A binding site made mostly of loops and short strands poses a mixed chemical problem. A partner must cover nonpolar side chains while compensating any polar groups it takes away from water. Here the site belongs to a thioredoxin family protein from Actinomycetota, possibly one domain of a longer chain, and the partner is a helical minibinder of 87 residues.

Target sequence: MDITILHVPDCPNLDVARVRVREALDGLDLTASVREIEVTSAAEAARLGMAGSPTVLVDGRDPFGGQTPSVACRLYRNGTSVDGAPSVAALVEVLAS

Starting binder: NNNAIRYSRSQLKVMIREIAKGEDKERVERIKKLVKKALLSYDDPREATEFFMRFVDIAEEELNGRIPMNLSMFILELNRIAEALAQ

A model of the two together, with the target as the first chain:
Amino acid sequence: MDITILHVPDCPNLDVARVRVREALDGLDLTASVREIEVTSAAEAARLGMAGSPTVLVDGRDPFGGQTPSVACRLYRNGTSVDGAPSVAALVEVLAS
Amino acid sequence: NNNAIRYSRSQLKVMIREIAKGEDKERVERIKKLVKKALLSYDDPREATEFFMRFVDIAEEELNGRIPMNLSMFILELNRIAEALAQ
């Protein structure tokens, strides 16, 4: 299992995404290769599949349904709340499936 | 709630665009304070949550889903306030 965190330079939500991915893997007792790739242009975002920063890819796919490549911030909605990274619960769900 | 501060869609669009531009720091900070005051003006936390979600919806629409970092960080700040009110 390969996990890639795509992010822009100085993304304030990168540390949160990194921690939550680790927590989800630990909670599932999973071993995965986790890498972080810095993305600096719209063309690079399109090529790599970054739909706003941060984007989490699992085996090269975006499990959170990102559509439009973007170097902007990505907001994650959970009902009536908004977050700057996927929740641990959402990561557990997609990693366990 | 008769004392709630309510902004029209047009007023929210202007506020959102000014924060997103970030060109006049003093004006941006005044606008942020007005938005937070409005969010805190609701007696019912469900209405505060509705205001927050309306703000986010308008921001996404006006900016075609391309929300710059300064506005996204403000949205996350508003989210923390709205969640605290809902406790």

All structures and binding effects described here are computed predictions, not measurements.

At the start, binder helix 3 lies against target Arg77, Thr80 and Val82, while helix 4 runs from target Pro12, past Cys73 and Leu75, to the strand around Val82. Each step alters the baseline, meaning the best design so far, and substitutions carry forward only if they improve on it. Residues belong to the binder unless assigned to the target.

## Step 1: Positions 53, 79 and 83

With Met53 to Gly, Asn79 to Gln and Glu83 to Asp, the modelled interface deteriorates sharply. No reliable placement of the binder emerges. In the baseline, Met53 rests on target Arg77 and Thr80, Asn79 hydrogen-bonds to the backbone of target Val82, and Glu83 grazes target Ser81. Glycine removes packing and tends to destabilize helices, but the three effects cannot be separated.

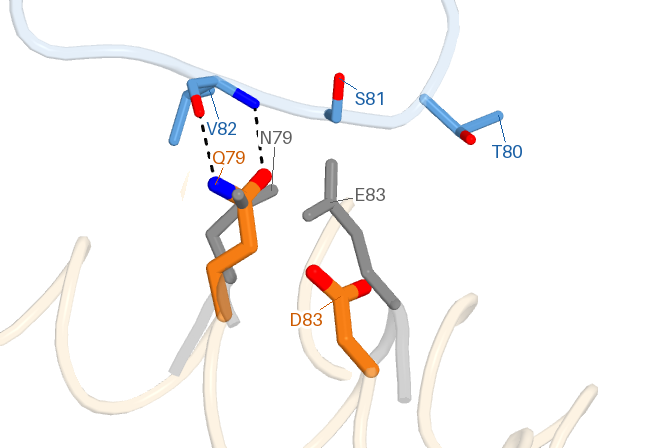
Asn79 to Gln and Glu83 to Asp near target Thr80, Ser81 and Val82, with old side chains gray, new ones orange and target residues blue. Each close-up shows one of several predicted models, with close polar atoms joined by dashes; the text counts only contacts that most of the models share.

## Step 2: Position 53

Met53 to Glu, made alone in helix 3, causes a large deterioration of the modelled interface. Glutamate might seem a natural partner for target Arg77, yet the complex is no longer predicted with confidence. Asp57 and Glu60 already pair with that arginine, so a third carboxylate may crowd like charges while sacrificing nonpolar contact.

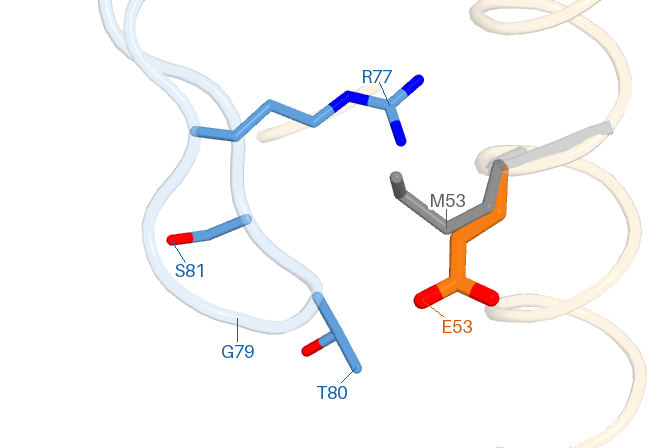
Met53 to Glu beside target Arg77, Gly79, Thr80 and Ser81.

## Step 3: Position 53

Met53 to Thr leaves the modelled interface about the same, and methionine stays. The shorter threonine only brushes target Arg77 and Thr80. Val56 now reaches that arginine, perhaps compensating, while Asn79 stops packing against target Ser81. Methionine's full length appears dispensable.

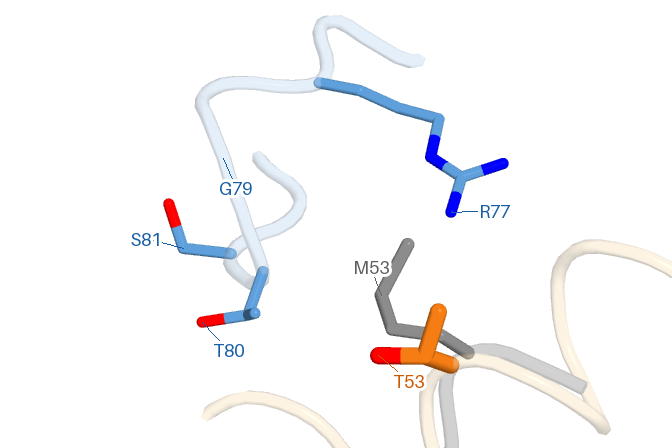
Met53 to Thr with target Arg77, Gly79, Thr80 and Ser81.

## Step 4: Position 69

The substitution is Met69 to Ser, and the modelled interface deteriorates. Methionine, near the start of helix 4, covers target Pro12 and Cys73, whereas serine scarcely reaches target Ala72 and Cys73. The backbone hydrogen bond between Ile67 and target Cys73 also disappears. Serine is probably too short to span the two target loops.

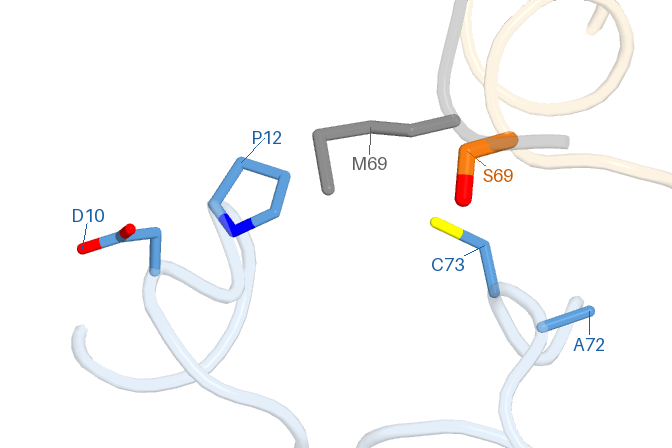
Met69 to Ser among target Asp10, Pro12, Ala72 and Cys73.

## Step 5: Positions 60, 69 and 79

Glu60 to Trp, Met69 to Tyr and Asn79 to Phe together make the modelled interface deteriorate greatly. Aromatic rings replace a salt bridge partner of target Arg77, a flexible chain against target Pro12 and Cys73, and a hydrogen-bond donor to target Val82. Either bulk or lost polar bonds could be responsible, and there is no dependable structure to inspect.

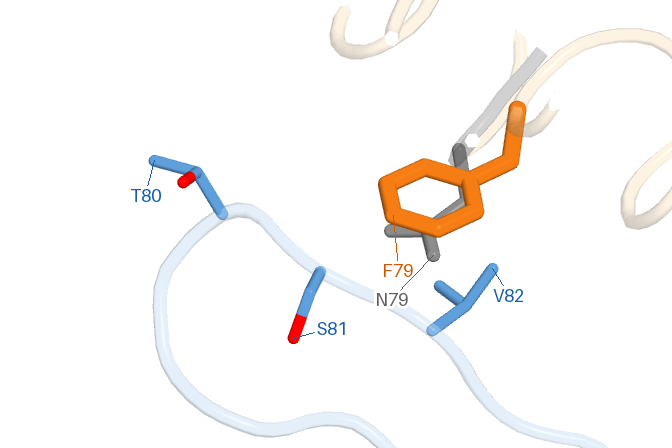
Asn79 to Phe beside target Thr80, Ser81 and Val82.

## Step 6: Positions 53, 56 and 69

After Met53 to Thr, Val56 to Gln and Met69 to Tyr, the modelled interface deteriorates severely, and the binder's placement is again uncertain. Thr53 is tolerated alone, which directs suspicion to the others. Glutamine puts a polar group where valine meets target Val82, and tyrosine may fit poorly against target Pro12 and Cys73. Neither is tested separately.

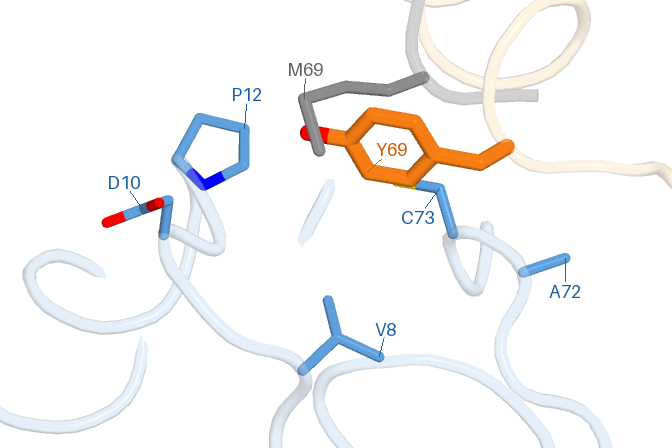
Met69 to Tyr with target Val8, Asp10, Pro12, Ala72 and Cys73.

## Step 7: Position 72

Ser72 to His improves the modelled interface greatly and enters the baseline. From helix 4, histidine keeps serine's packing against target Cys73 and Leu75 and adds a hydrogen bond to target Asn13. Its ring offers both a flat surface and polar nitrogens, which plausibly suits this mixed patch. The gain comes despite lost packing of Met53, Val56 and Leu76 against target Arg77, Val82 and Leu75, respectively.

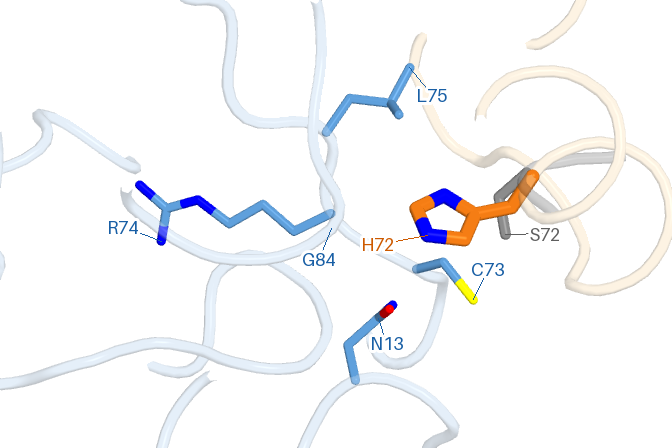
Ser72 to His among target Asn13, Cys73, Arg74, Leu75 and Gly84.

## Step 8: Position 11

With Gln11 to Glu, the modelled interface is essentially unchanged, and the baseline stands. Neither side chain makes lasting contact with the target from helix 1, which probably explains why the added charge matters so little.

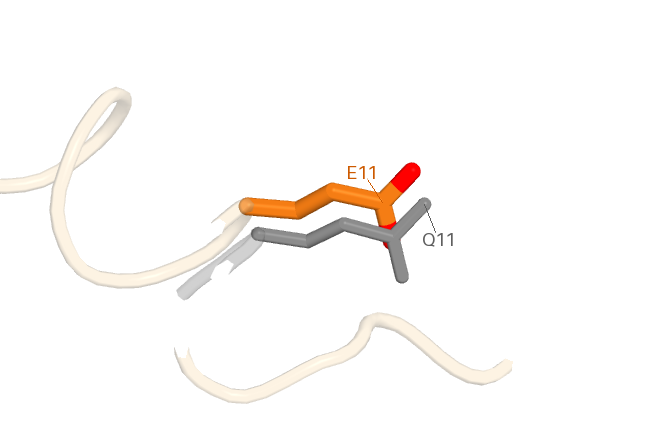
Gln11 to Glu, with no target residue near enough to be drawn.

## Step 9: Position 69

Met69 to Arg improves the modelled interface and joins His72 in the baseline. Arginine preserves the packing against target Pro12 and Cys73 and adds hydrogen bonds to the backbone of target Pro9 and Asp10. A long chain tipped with donors suits a loop with available carbonyls, and this seems to outweigh losing the backbone bond between Ile67 and target Cys73.

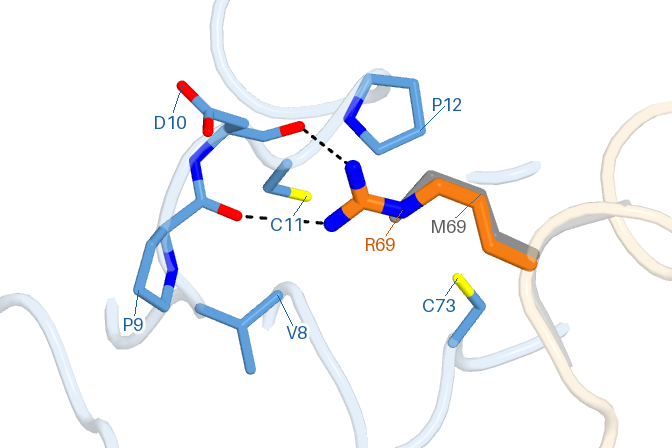
Met69 to Arg beside target Pro9, Asp10, Pro12 and Cys73.

## Step 10: Position 79

Under Asn79 to Ser, the modelled interface holds steady, so the substitution is not adopted. Serine keeps the hydrogen bond from helix 4 to the backbone of target Val82. It gives up packing against target Ser81, which gains a hydrogen bond from Glu83. A smaller polar side chain seems sufficient.

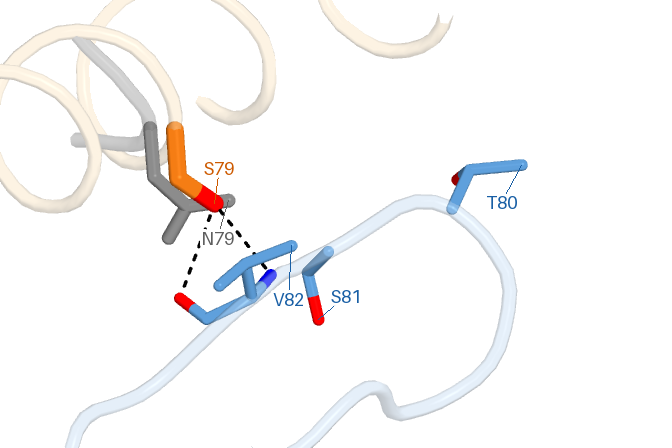
Asn79 to Ser alongside target Thr80, Ser81 and Val82.

## Step 11: Positions 66, 69 and 73

Arg66 to Val, Arg69 to Met and Met73 to Ile are combined, and the modelled interface deteriorates sharply. Met69 still packs but cannot hydrogen-bond to the carbonyls of target Pro9 and Asp10. Ile73 loses methionine's contact with target Pro12, and Val66 keeps only a faint touch on target Ala72. Reversing step 9 probably contributes, although the other substitutions may add to the cost.

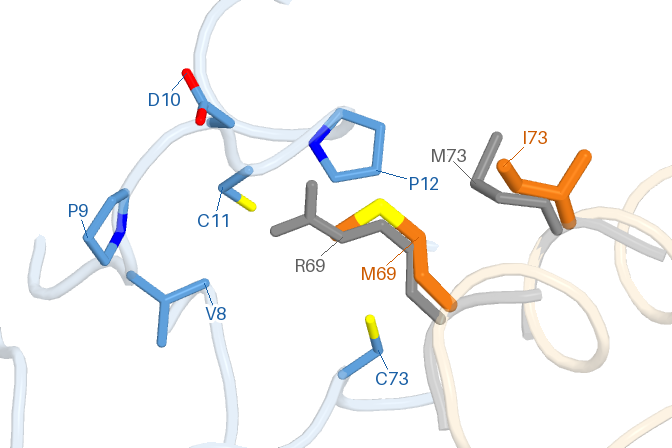
Arg69 to Met and Met73 to Ile near target Pro9, Asp10, Pro12 and Cys73.

## Step 12: Position 72

His72 to Ile makes the modelled interface deteriorate. Isoleucine still lies against target Cys73 and Leu75 but cannot hydrogen-bond to target Asn13. Target Cys73 also loses its packing with Arg69, while regaining its backbone bond to Ile67. Taken with step 7, this suggests that the position needs both size and polarity.

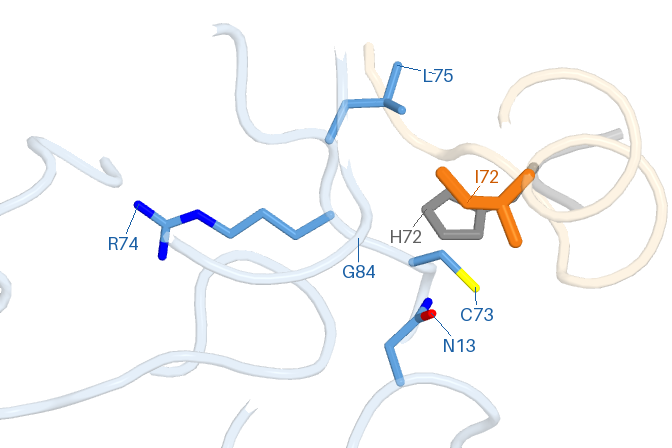
His72 to Ile among target Asn13, Cys73, Arg74, Leu75 and Gly84.

## Step 13: Position 66

With Arg66 to Phe, in the loop between helices 3 and 4, the modelled interface deteriorates. Arginine only skims target Thr68, Pro69, Ser70 and Ala72, whereas phenylalanine settles against target Ser70. The contact is closer, so packing does not explain the result.

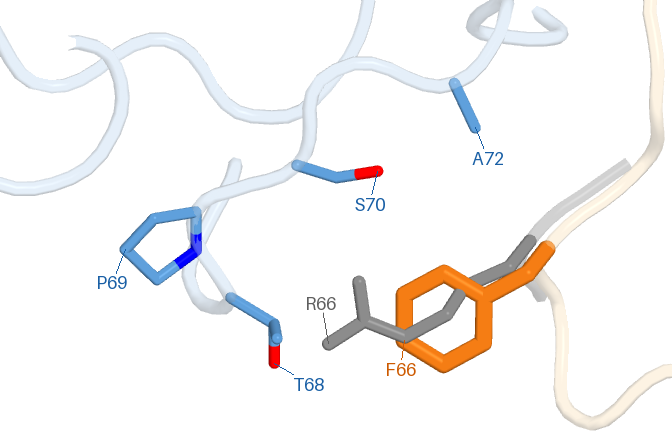
Arg66 to Phe near target Thr68, Pro69, Ser70 and Ala72.

## Step 14: Position 66

Arg66 to Tyr also causes the modelled interface to deteriorate. Like phenylalanine, tyrosine exchanges arginine's glancing contacts for packing against target Ser70. Adding a hydroxyl to the ring apparently does not restore what arginine provides.

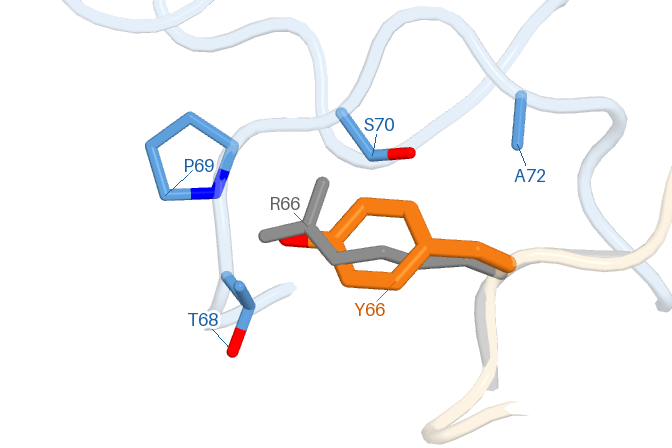
Arg66 to Tyr beside target Thr68, Pro69, Ser70 and Ala72.

## Step 15: Position 69

Arg69 to His brings a large deterioration of the modelled interface. Histidine still meets target Pro12 but loses the packing with target Cys73 and the bonds to target Pro9 and Asp10. Met73 also comes away from target Pro12. Hydrogen-bonding ability seems of little use here without sufficient reach.

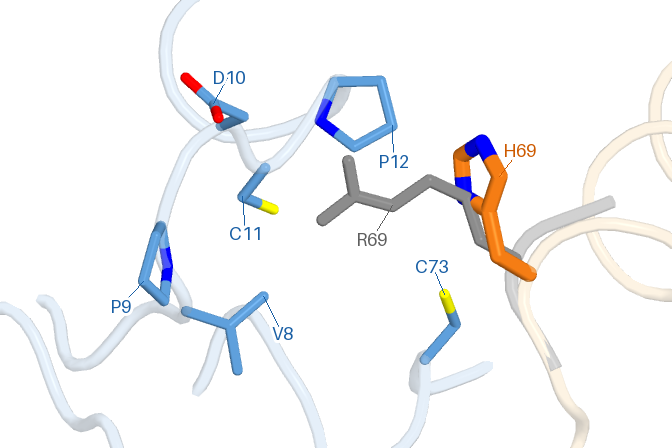
Arg69 to His with target Pro9, Asp10, Pro12 and Cys73.

## Step 16: Positions 53, 60 and 76

When Met53 to Ser, Glu60 to Ser and Leu76 to Gly are made together, the modelled interface deteriorates greatly, leaving no trustworthy arrangement of the complex. In the baseline, Met53 meets target Thr80, Glu60 meets target Leu75 and pairs with target Arg77, and Leu76 covers target Val82, Asp83 and Gly84. Shortening all three probably removes too much surface, and glycine may also weaken helix 4.

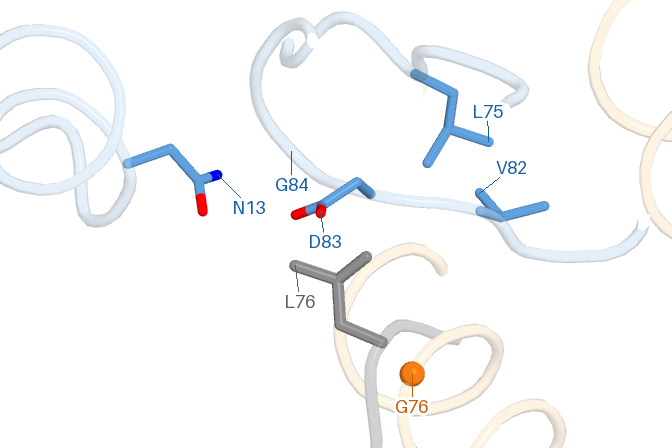
Leu76 to Gly among target Asn13, Leu75, Val82, Asp83 and Gly84.

## Step 17: Position 66

After Arg66 to Met, the modelled interface deteriorates. Methionine brushes target Ser70 and Ala72, much as arginine does, but misses target Thr68 and Pro69. Such faint contacts explain little. Every replacement tried here is uncharged and more hydrophobic, so charge or solvation of the loop may matter.

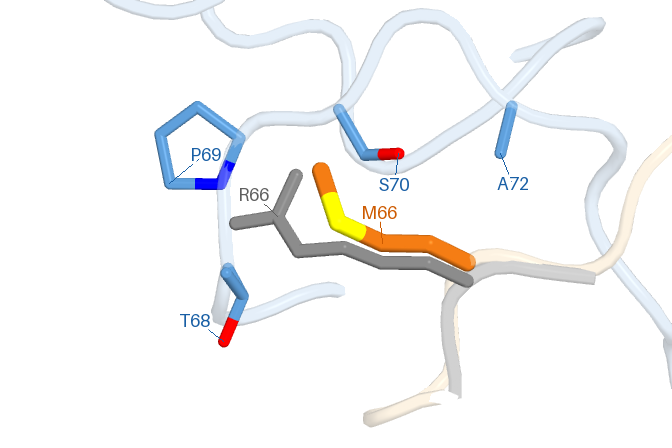
Arg66 to Met near target Thr68, Pro69, Ser70 and Ala72.

## Step 18: Positions 67, 73 and 79

With Ile67 to Tyr, Met73 to Lys and Asn79 to Ser, the modelled interface improves, and all three enter the baseline. In the loop, Tyr67 keeps isoleucine's contact with target Leu75, adds packing against target Cys73 and restores the backbone hydrogen bond to it. Lys73 gives up methionine's contact with target Pro12, while Ser79 retains the bond to target Val82.

Elsewhere, His72 gains a hydrogen bond to the backbone of target Arg74, and Glu83 gains one to target Ser81. Glu60 disengages from target Leu75 and Arg77, and Arg69 from target Pro12. Because Ser79 alone is neutral and Lys73 has no persistent partner, the broad tyrosine ring is a plausible contributor, but no variant isolates it.

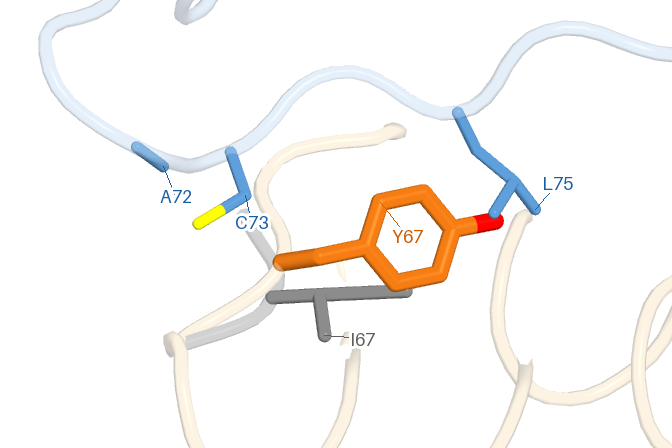
Ile67 to Tyr beside target Ala72, Cys73 and Leu75.

## What the target asks of a binder

The best design is that of step 18, carrying Tyr67, Arg69, His72, Lys73 and Ser79. Its modelled interface is greatly improved over the start and is predicted with confidence.

Final binder: NNNAIRYSRSQLKVMIREIAKGEDKERVERIKKLVKKALLSYDDPREATEFFMRFVDIAEEELNGRYPRNLHKFILELSRIAEALAQ

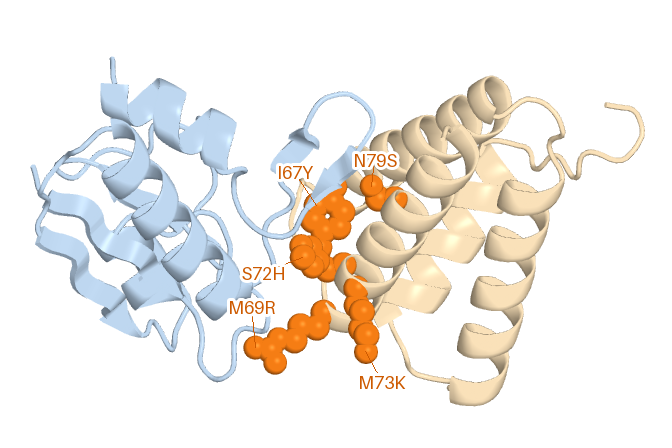
The whole final complex, with the target pale blue, the binder pale orange and side chains that differ from the start as orange spheres.

The predictions favor side chains that both pack and hydrogen-bond, often to the target's backbone. The clearest cases are histidine at 72 and arginine at 69. His72 covers target Cys73 and Leu75, with target Asn13 as its polar partner at first and the backbone of target Arg74 in the final model. Arg69 has the length to reach the backbone of target Pro9 and Asp10. Tyrosine fits at 67, although the evidence comes from a combined change, and either asparagine or serine at 79 supplies a donor to target Val82.

Other contacts in the final model are less directly tested. Thr49 and Met53 rest on target Thr80, while nonpolar Phe52, Ile75 and Leu76 meet target Val82, Leu75 and Asp83, respectively. Asp57 forms a salt bridge with target Arg77, and Glu83 bonds to target Ser81. Arg80 pairs with target Asp83 and bonds to the backbone of target Val82.

The predictions disfavor glutamate at 53, serine or histidine at 69, a purely nonpolar isoleucine at 72, and hydrophobic replacements for Arg66. They also disfavor the tested combinations that put glycine into the contact helices or several aromatic rings across the binding face.